# Side-chain replacements in a minibinder against a Planctomycetota protein

A tyrosine on a β-strand, flanked by an isoleucine, prolines and serines, marks the binding site on this target, a carboxypeptidase regulatory-like domain-containing protein from Planctomycetota. The binder was a 77-residue helical miniprotein. All structures and binding effects were computed and would need confirming by experiment.

Target: MTAFDRVAVLVPLALLVGCGGEFQMAPVSGVVTLDGEPLANASLYFQPQRTGADPVVGPPSIGVTDEQGRYNLRAQSSDTGAVVGEHRVSISTFESRMVDPQNSDRVEIVSEERVPPRYRSPSELTYSVSRGGADDANFDLTSG

Starting binder: SYKEFYYQFAKIILNALDSLEDRANIVKQFLEYFEKDVDDDDEDIKKAVKDLKKALKDGDKEKIRKAVRKVQSALKQ

The predicted pose of the binder on its target:
């Protein structure tokens, strides 16, 4: 006799309280290529765009591509995905690392920049995140 | 794992330094979320964050670079 346990007693509190719903999040993943080749170790930064006068746009999302150019977005250390809506997207591959904890000017280059300036900061790329998310948020970049 | 996320976030800042507007916006976002997520009483992290806030206020690209590098290095430990 389990039918009584499924009555919609829980409905009103879980969904209408604004505690967790201020920014609707959706899962986002995809592939980045440069001139048709997978672009590894590329960092993506998804910046939500304002839609009117409200300055509050929600958290940014970050992805890093693997050896096959695949990435998944995270919005905070514990949150996956991105805010639903329009984003400006910046992509870069440059990475350096400090080699002397007492001198921040001493760095080694871990990865050279391969992405043309038009895809970096500031970027011409945009992406619209749908409520259902996407697993095909792909960026087919070209050099030159 | 919060350390890896903010390591990558710091990398994003370092790659946006040549855009004045994007640099400022990304550093503000970093500071807002990082200070909420950090439970660490690490004095090196606290000092680097303080230096980053000052660098952002001064608008000094090189000070921002140095402060972010120190935060990023502390996150790798």

Each round modified the working design, the best binder so far, and was compared with it. Residues are the binder's unless assigned to the target.

## Round 1

A16E replaced a helix 1 alanine that grazed target S121. The modelled complex appeared far less stable. E16 hydrogen-bonded to that serine, but burying a carboxylate may have cost more than the bond returned.

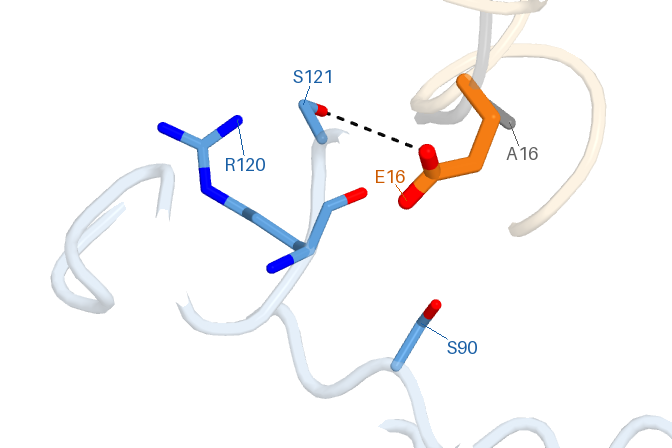
A16E near target S90, R120 and S121, with the old side chain gray, the new one orange and target residues blue. Throughout, dashed lines are the polar contacts of just the one model drawn; some don't hold up in repeat predictions, and the text doesn't count them.

## Round 2

Y7I, I12S, R69K and Q72F came together. Y7 had hydrogen-bonded to target E95, I12 packed against target S43, Y45 and I62, R69 engaged target S104 and V107, and Q72 skimmed target S96. The predicted effect on affinity was strongly detrimental. I7 lost contact, S12 retained only target Y45, and K69 and F72 made glancing contacts. Lost packing probably contributed.

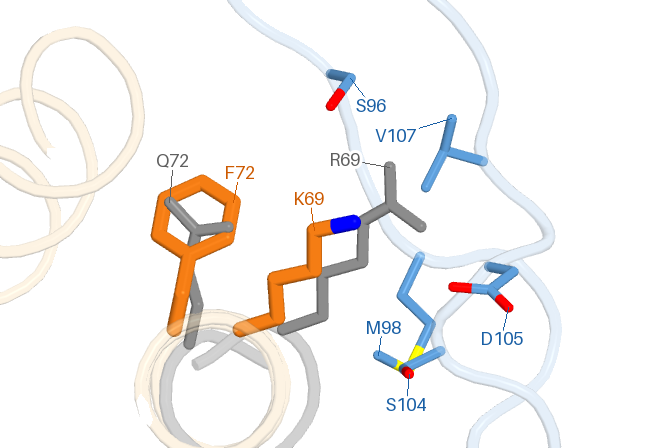
R69K and Q72F with target S96, M98, S104, D105 and V107.

## Round 3

Y7P, I12Q, D22W and D37N altered the Y7 and I12 contacts just described, D22's packing on target S121 and D37's hydrogen bond to target S77. The modelled complex seemed far more loosely bound. No reliable pose emerged; proline may have disrupted helix 1, and glutamine may have suited the hydrophobic patch poorly.

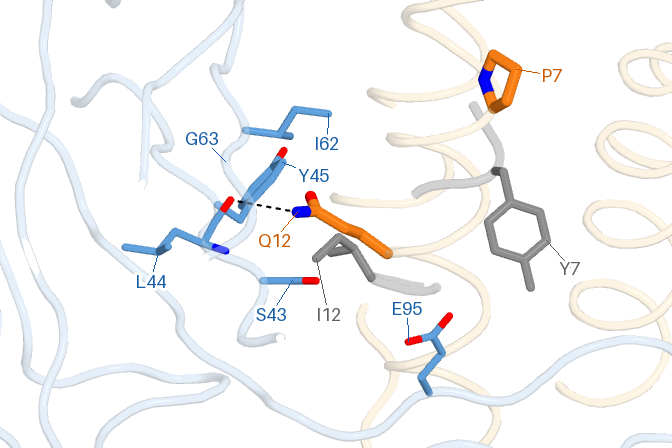
I12Q and Y7P with target S43, Y45, I62 and E95.

## Round 4

K11E, A16T, I26V and K70E were combined. K11 had bonded to target S43 and E95, while A16, I26 and K70 touched target S121, Y45 and S104, respectively. The binder was predicted to underperform the working design badly. T16 met target S92, V26 kept its packing and E70 loosened. E11 faced target E95, likely turning a salt bridge into repulsion.

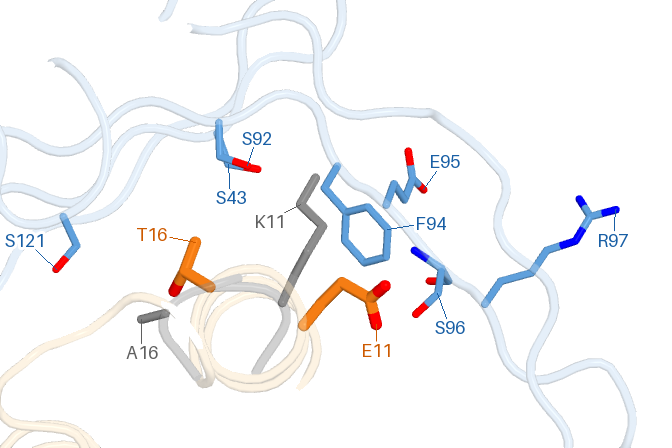
K11E and A16T with target S43, S92, E95 and S121.

## Round 5

I26R replaced a helix 2 isoleucine resting on target Y45. The modelled complex appeared more stable, and I26R was carried forward. R26 kept that packing and hydrogen-bonded to target S90, while D22 gained a bond to target S121. Arginine's long stem and polar tip plausibly suited a ring bordered by serines.

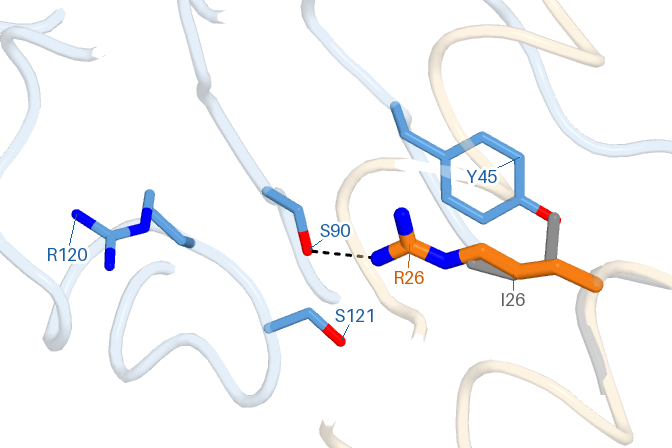
I26R with target Y45, S90, R120 and S121.

## Round 6

F5Y, Y6I, R26M and S73I were tested together. F5 had packed against target I62 and R74 through S77, Y6 brushed target Q76 and S77, R26 bridged target Y45 and S90, and S73 grazed target M98. The expected effect on affinity was severely detrimental. I73 packed on target M98, but Y5 and I6 lost target S77. M26 could not preserve arginine's hydrogen bond, one possible cause.

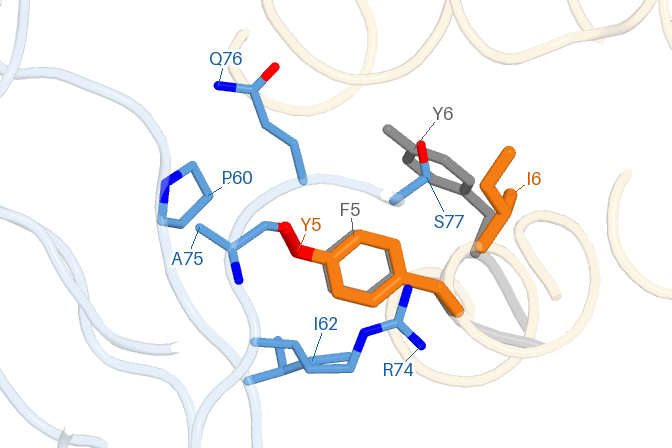
F5Y and Y6I with target I62, R74, Q76 and S77.

## Round 7

Q29N shortened a helix 2 residue that hydrogen-bonded to target Y45 and packed on target P60. The modelled complex seemed more loosely bound. N29 kept both contacts and added a bond to target Q47, although R69 lost a salt bridge to target D105. The local contacts did not explain the decline.

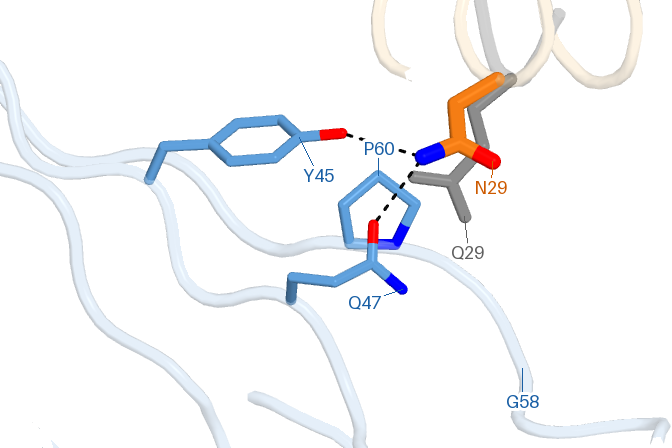
Q29N with target Y45, Q47 and P60.

## Round 8

S1W enlarged the N-terminal residue, which lay lightly against target R74. The binder was predicted to fall far short of the working design. W1 packed on target S77, while F5 lost that contact and R26 left target Y45. The bulky indole may have shifted the binder.

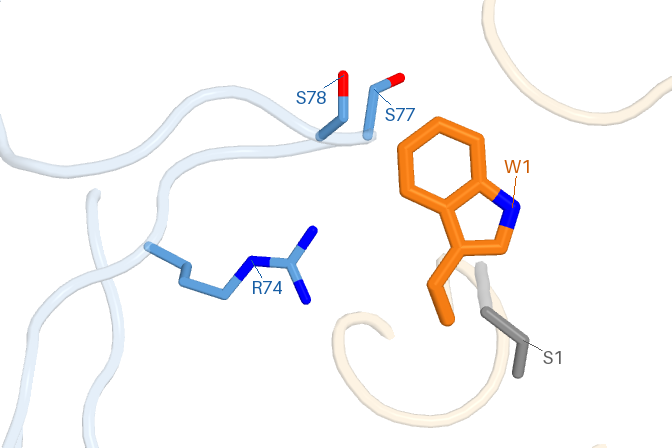
S1W with target R74, S77 and S78.

## Round 9

F5R, Q8N, F9L and K11I recast helix 1. Besides the F5 and K11 contacts above, Q8 had touched target V64, and F9 target Y45, P60 and I62. The modelled complex appeared much less stable. Its pose was uncertain, perhaps because both aromatic rings and a salt bridge disappeared at once.

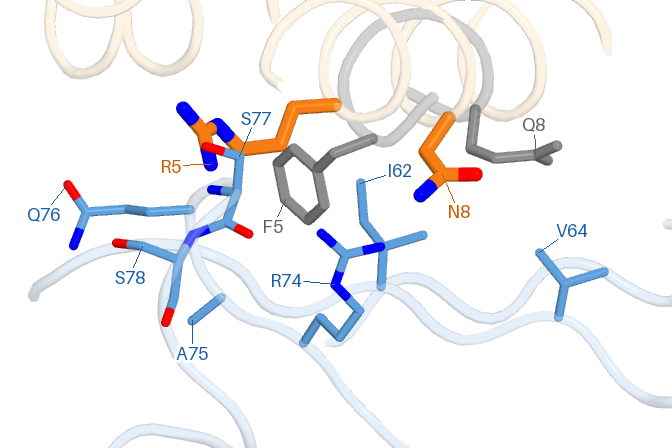
F5R and Q8N, laid onto the earlier design's pose, with target I62, V64, R74 and Q76.

## Round 10

R69K alone replaced the helix 4 arginine that packed on target M98, S104 and V107 and bonded to target D105 and the S104 backbone. The predicted effect on affinity was detrimental. K69 bonded to target S96 instead, and R26 lost its usual partners. Charge alone seemed insufficient; arginine's reach and broad guanidinium probably mattered.

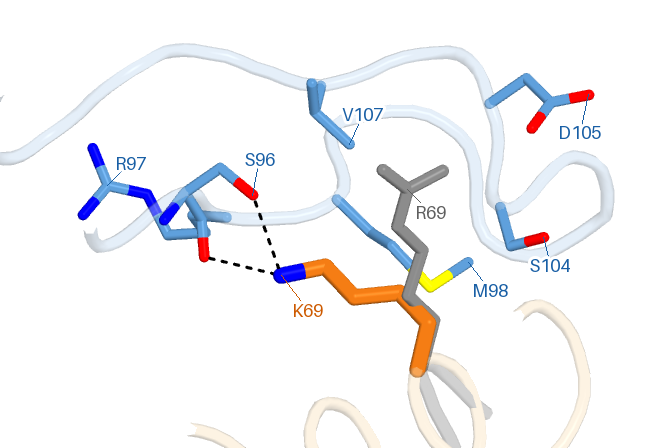
R69K with target S96, M98, S104, D105 and V107.

## Round 11

N15S, A16D, R26W and Q29F came together. N15 had hydrogen-bonded to target S92 and the F94 backbone, A16 grazed target S121, and R26 and Q29 bonded to target S90 and Y45, respectively. The modelled complex seemed much more loosely bound. S15, W26 and F29 still packed but lost those bonds, a likely cost, while D16 made only slight contact.

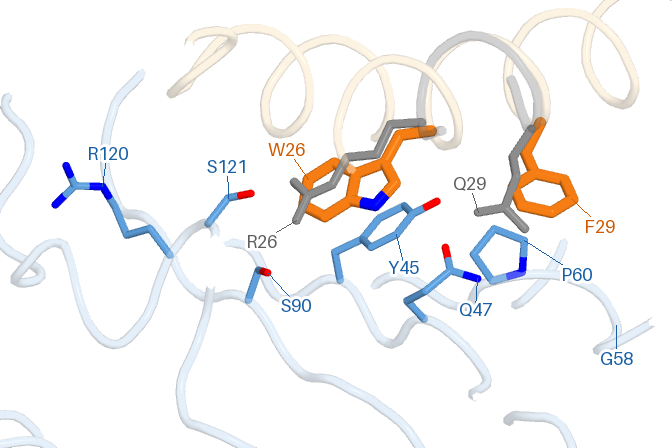
Q29F and R26W with target Y45, P60 and S90.

## Round 12

I12L replaced the isoleucine covering target S43, Y45 and I62. The binder was predicted to perform like the working design, which was retained. L12 covered the same residues, suggesting that hydrophobic bulk mattered more than branching.

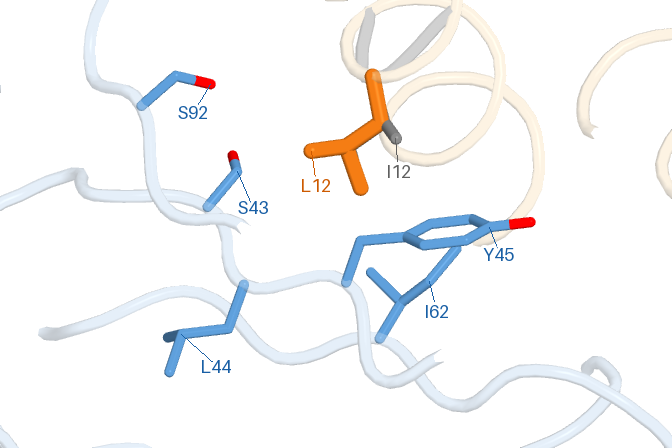
I12L with target S43, Y45 and I62.

## Round 13

F9Y, N15D, K36R and R69Y were combined. F9 had packed around target Y45, N15 bonded to target S92 and F94, R69 gripped the target's S104 loop, and K36 had no steady partner. The modelled complex appeared far less stable. Y9 lost target Y45, D15 lost the target F94 backbone bond, Y69 moved toward target S96 and R97, and R36 stayed free. Any of these losses could have contributed.

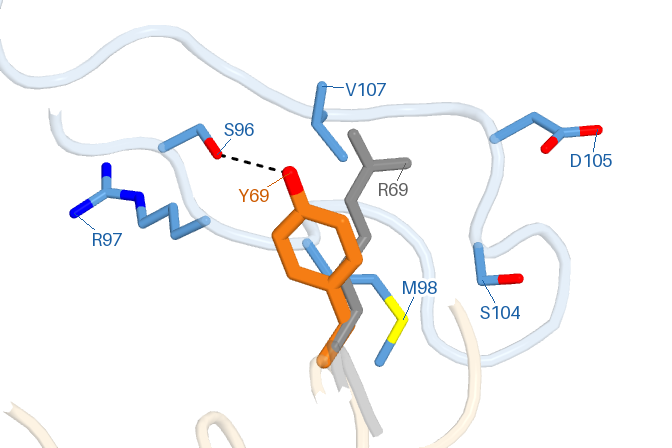
R69Y with target S96, R97, M98 and V107.

## Round 14

D37F replaced a helix 2 aspartate hydrogen-bonded to target S77. No effect on affinity was expected, and D37 stayed. F37 only skimmed target Q76 and S77, so the bonding at this edge probably contributed little.

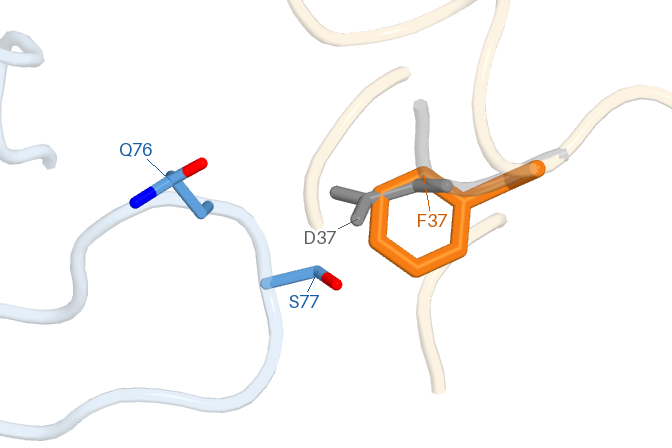
D37F with target Q76 and S77.

## Round 15

L20P, E32K, E62D and S73Y were introduced together. Only S73 had touched the target, lightly, at M98. The modelled complex seemed more tightly bound, and all four were carried forward. Y73 packed on target M98 and P101, nonpolar partners suited to an aromatic ring. The others remained out of contact, but might have affected helix shape or overall charge, so tyrosine's share was unresolved.

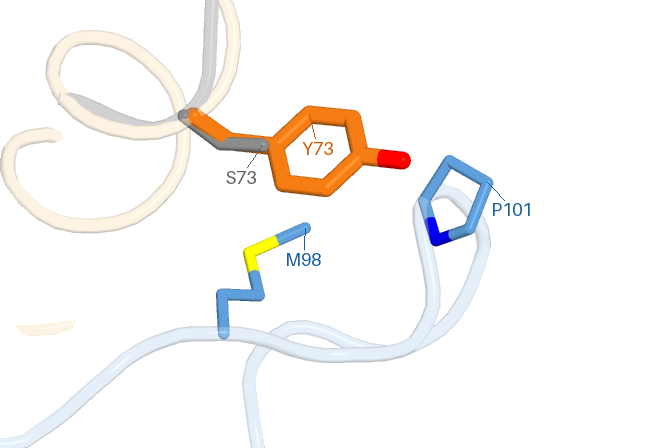
S73Y with target M98 and P101.

## Round 16

Q72F alone replaced a helix 4 glutamine that grazed target S96. The binder was predicted to underperform the working design. F72 made the same marginal contact, leaving the result unexplained.

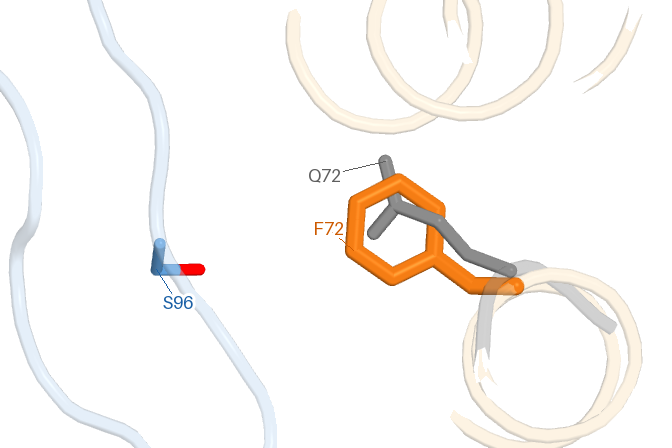
Q72F with target S96.

## Round 17

F5A, F9L and I12V shrank the helix 1 residues surrounding target I62, while K70F replaced a lysine packed on target M98 and S104. The modelled complex appeared less stable. A5 lost target I62, L9 lost target Y45 and P60, V12 lost target S43, and F70 made little contact. Thinner packing was the likely cause.

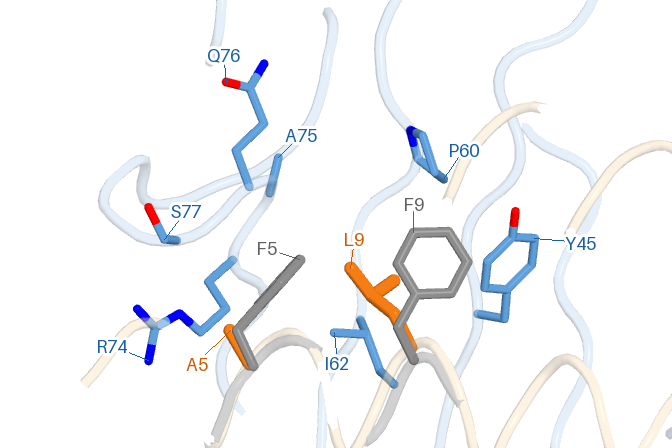
F5A and F9L with target Y45, P60, I62 and Q76.

## Round 18

Y2Q, E4I, D37Y and K70Q were combined. Y2 and E4 had brushed target S77 and R74, respectively, D37 bonded to target S77, and K70 lay on target M98 and S104. No change in affinity was predicted, and none was kept. I4 and Y37 lost contact, while Q2 bonded to target S77 and Q70 to the target P101 backbone. These peripheral changes may have been minor or offsetting.

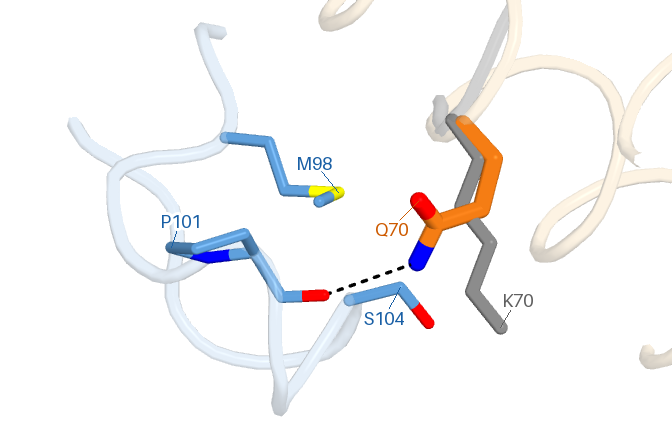
K70Q with target M98, P101 and S104.

## Round 19

Q8N shortened the helix 1 glutamine resting on target V64. The modelled complex seemed just as tightly bound, and Q8 was retained. N8 preserved the contact, suggesting that either amide could reach.

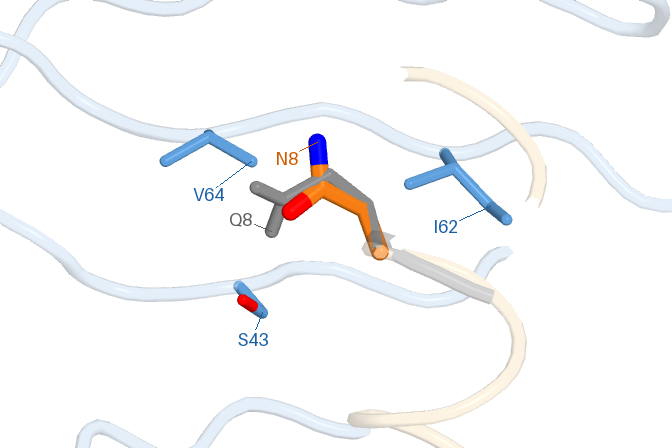
Q8N with target S43, I62 and V64.

## The resulting design

The best design came from round 15 and carried L20P, I26R, E32K, E62D and S73Y. It was predicted to bind better than the starting binder, with a confidently modelled interface.

Final binder: SYKEFYYQFAKIILNALDSPEDRANRVKQFLKYFEKDVDDDDEDIKKAVKDLKKALKDGDKDKIRKAVRKVQYALKQ

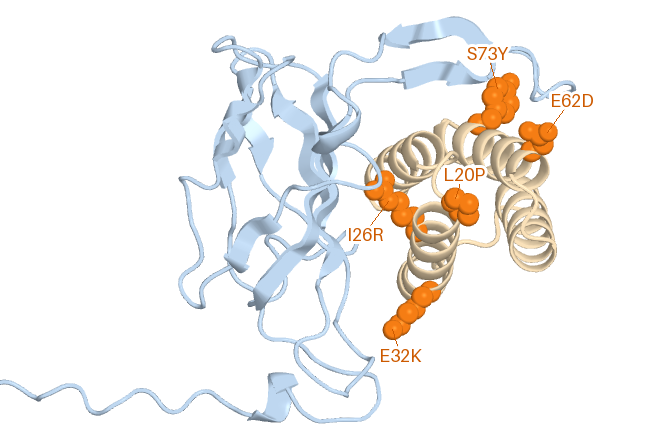
The final complex, with the target pale blue, the binder pale orange and the changed side chains as orange spheres.

## What the predictions favor

The predictions favored a hydrophobic helix 1 face over target Y45, P60 and I62: phenylalanine at binder positions 5 and 9, and isoleucine or leucine at 12. Beside it, K11 complemented target E95, and N15 bonded to target S92 and F94. Apart from position 12, these preferences rested on combined replacements.

Single replacements supported arginine at 26, spanning target Y45 and S90, arginine at 69 against the target's S104 loop, and glutamine over asparagine at 29. Tyrosine at 73, covering target M98 and P101, was favored as part of a group. Positions 8 and 37 tolerated the alternatives tried alone.

The predictions argued against glutamate at 16, tryptophan at 1 and phenylalanine at 72 and, less directly, against an acid facing target E95, proline within helix 1, and small or polar residues in the hydrophobic patch.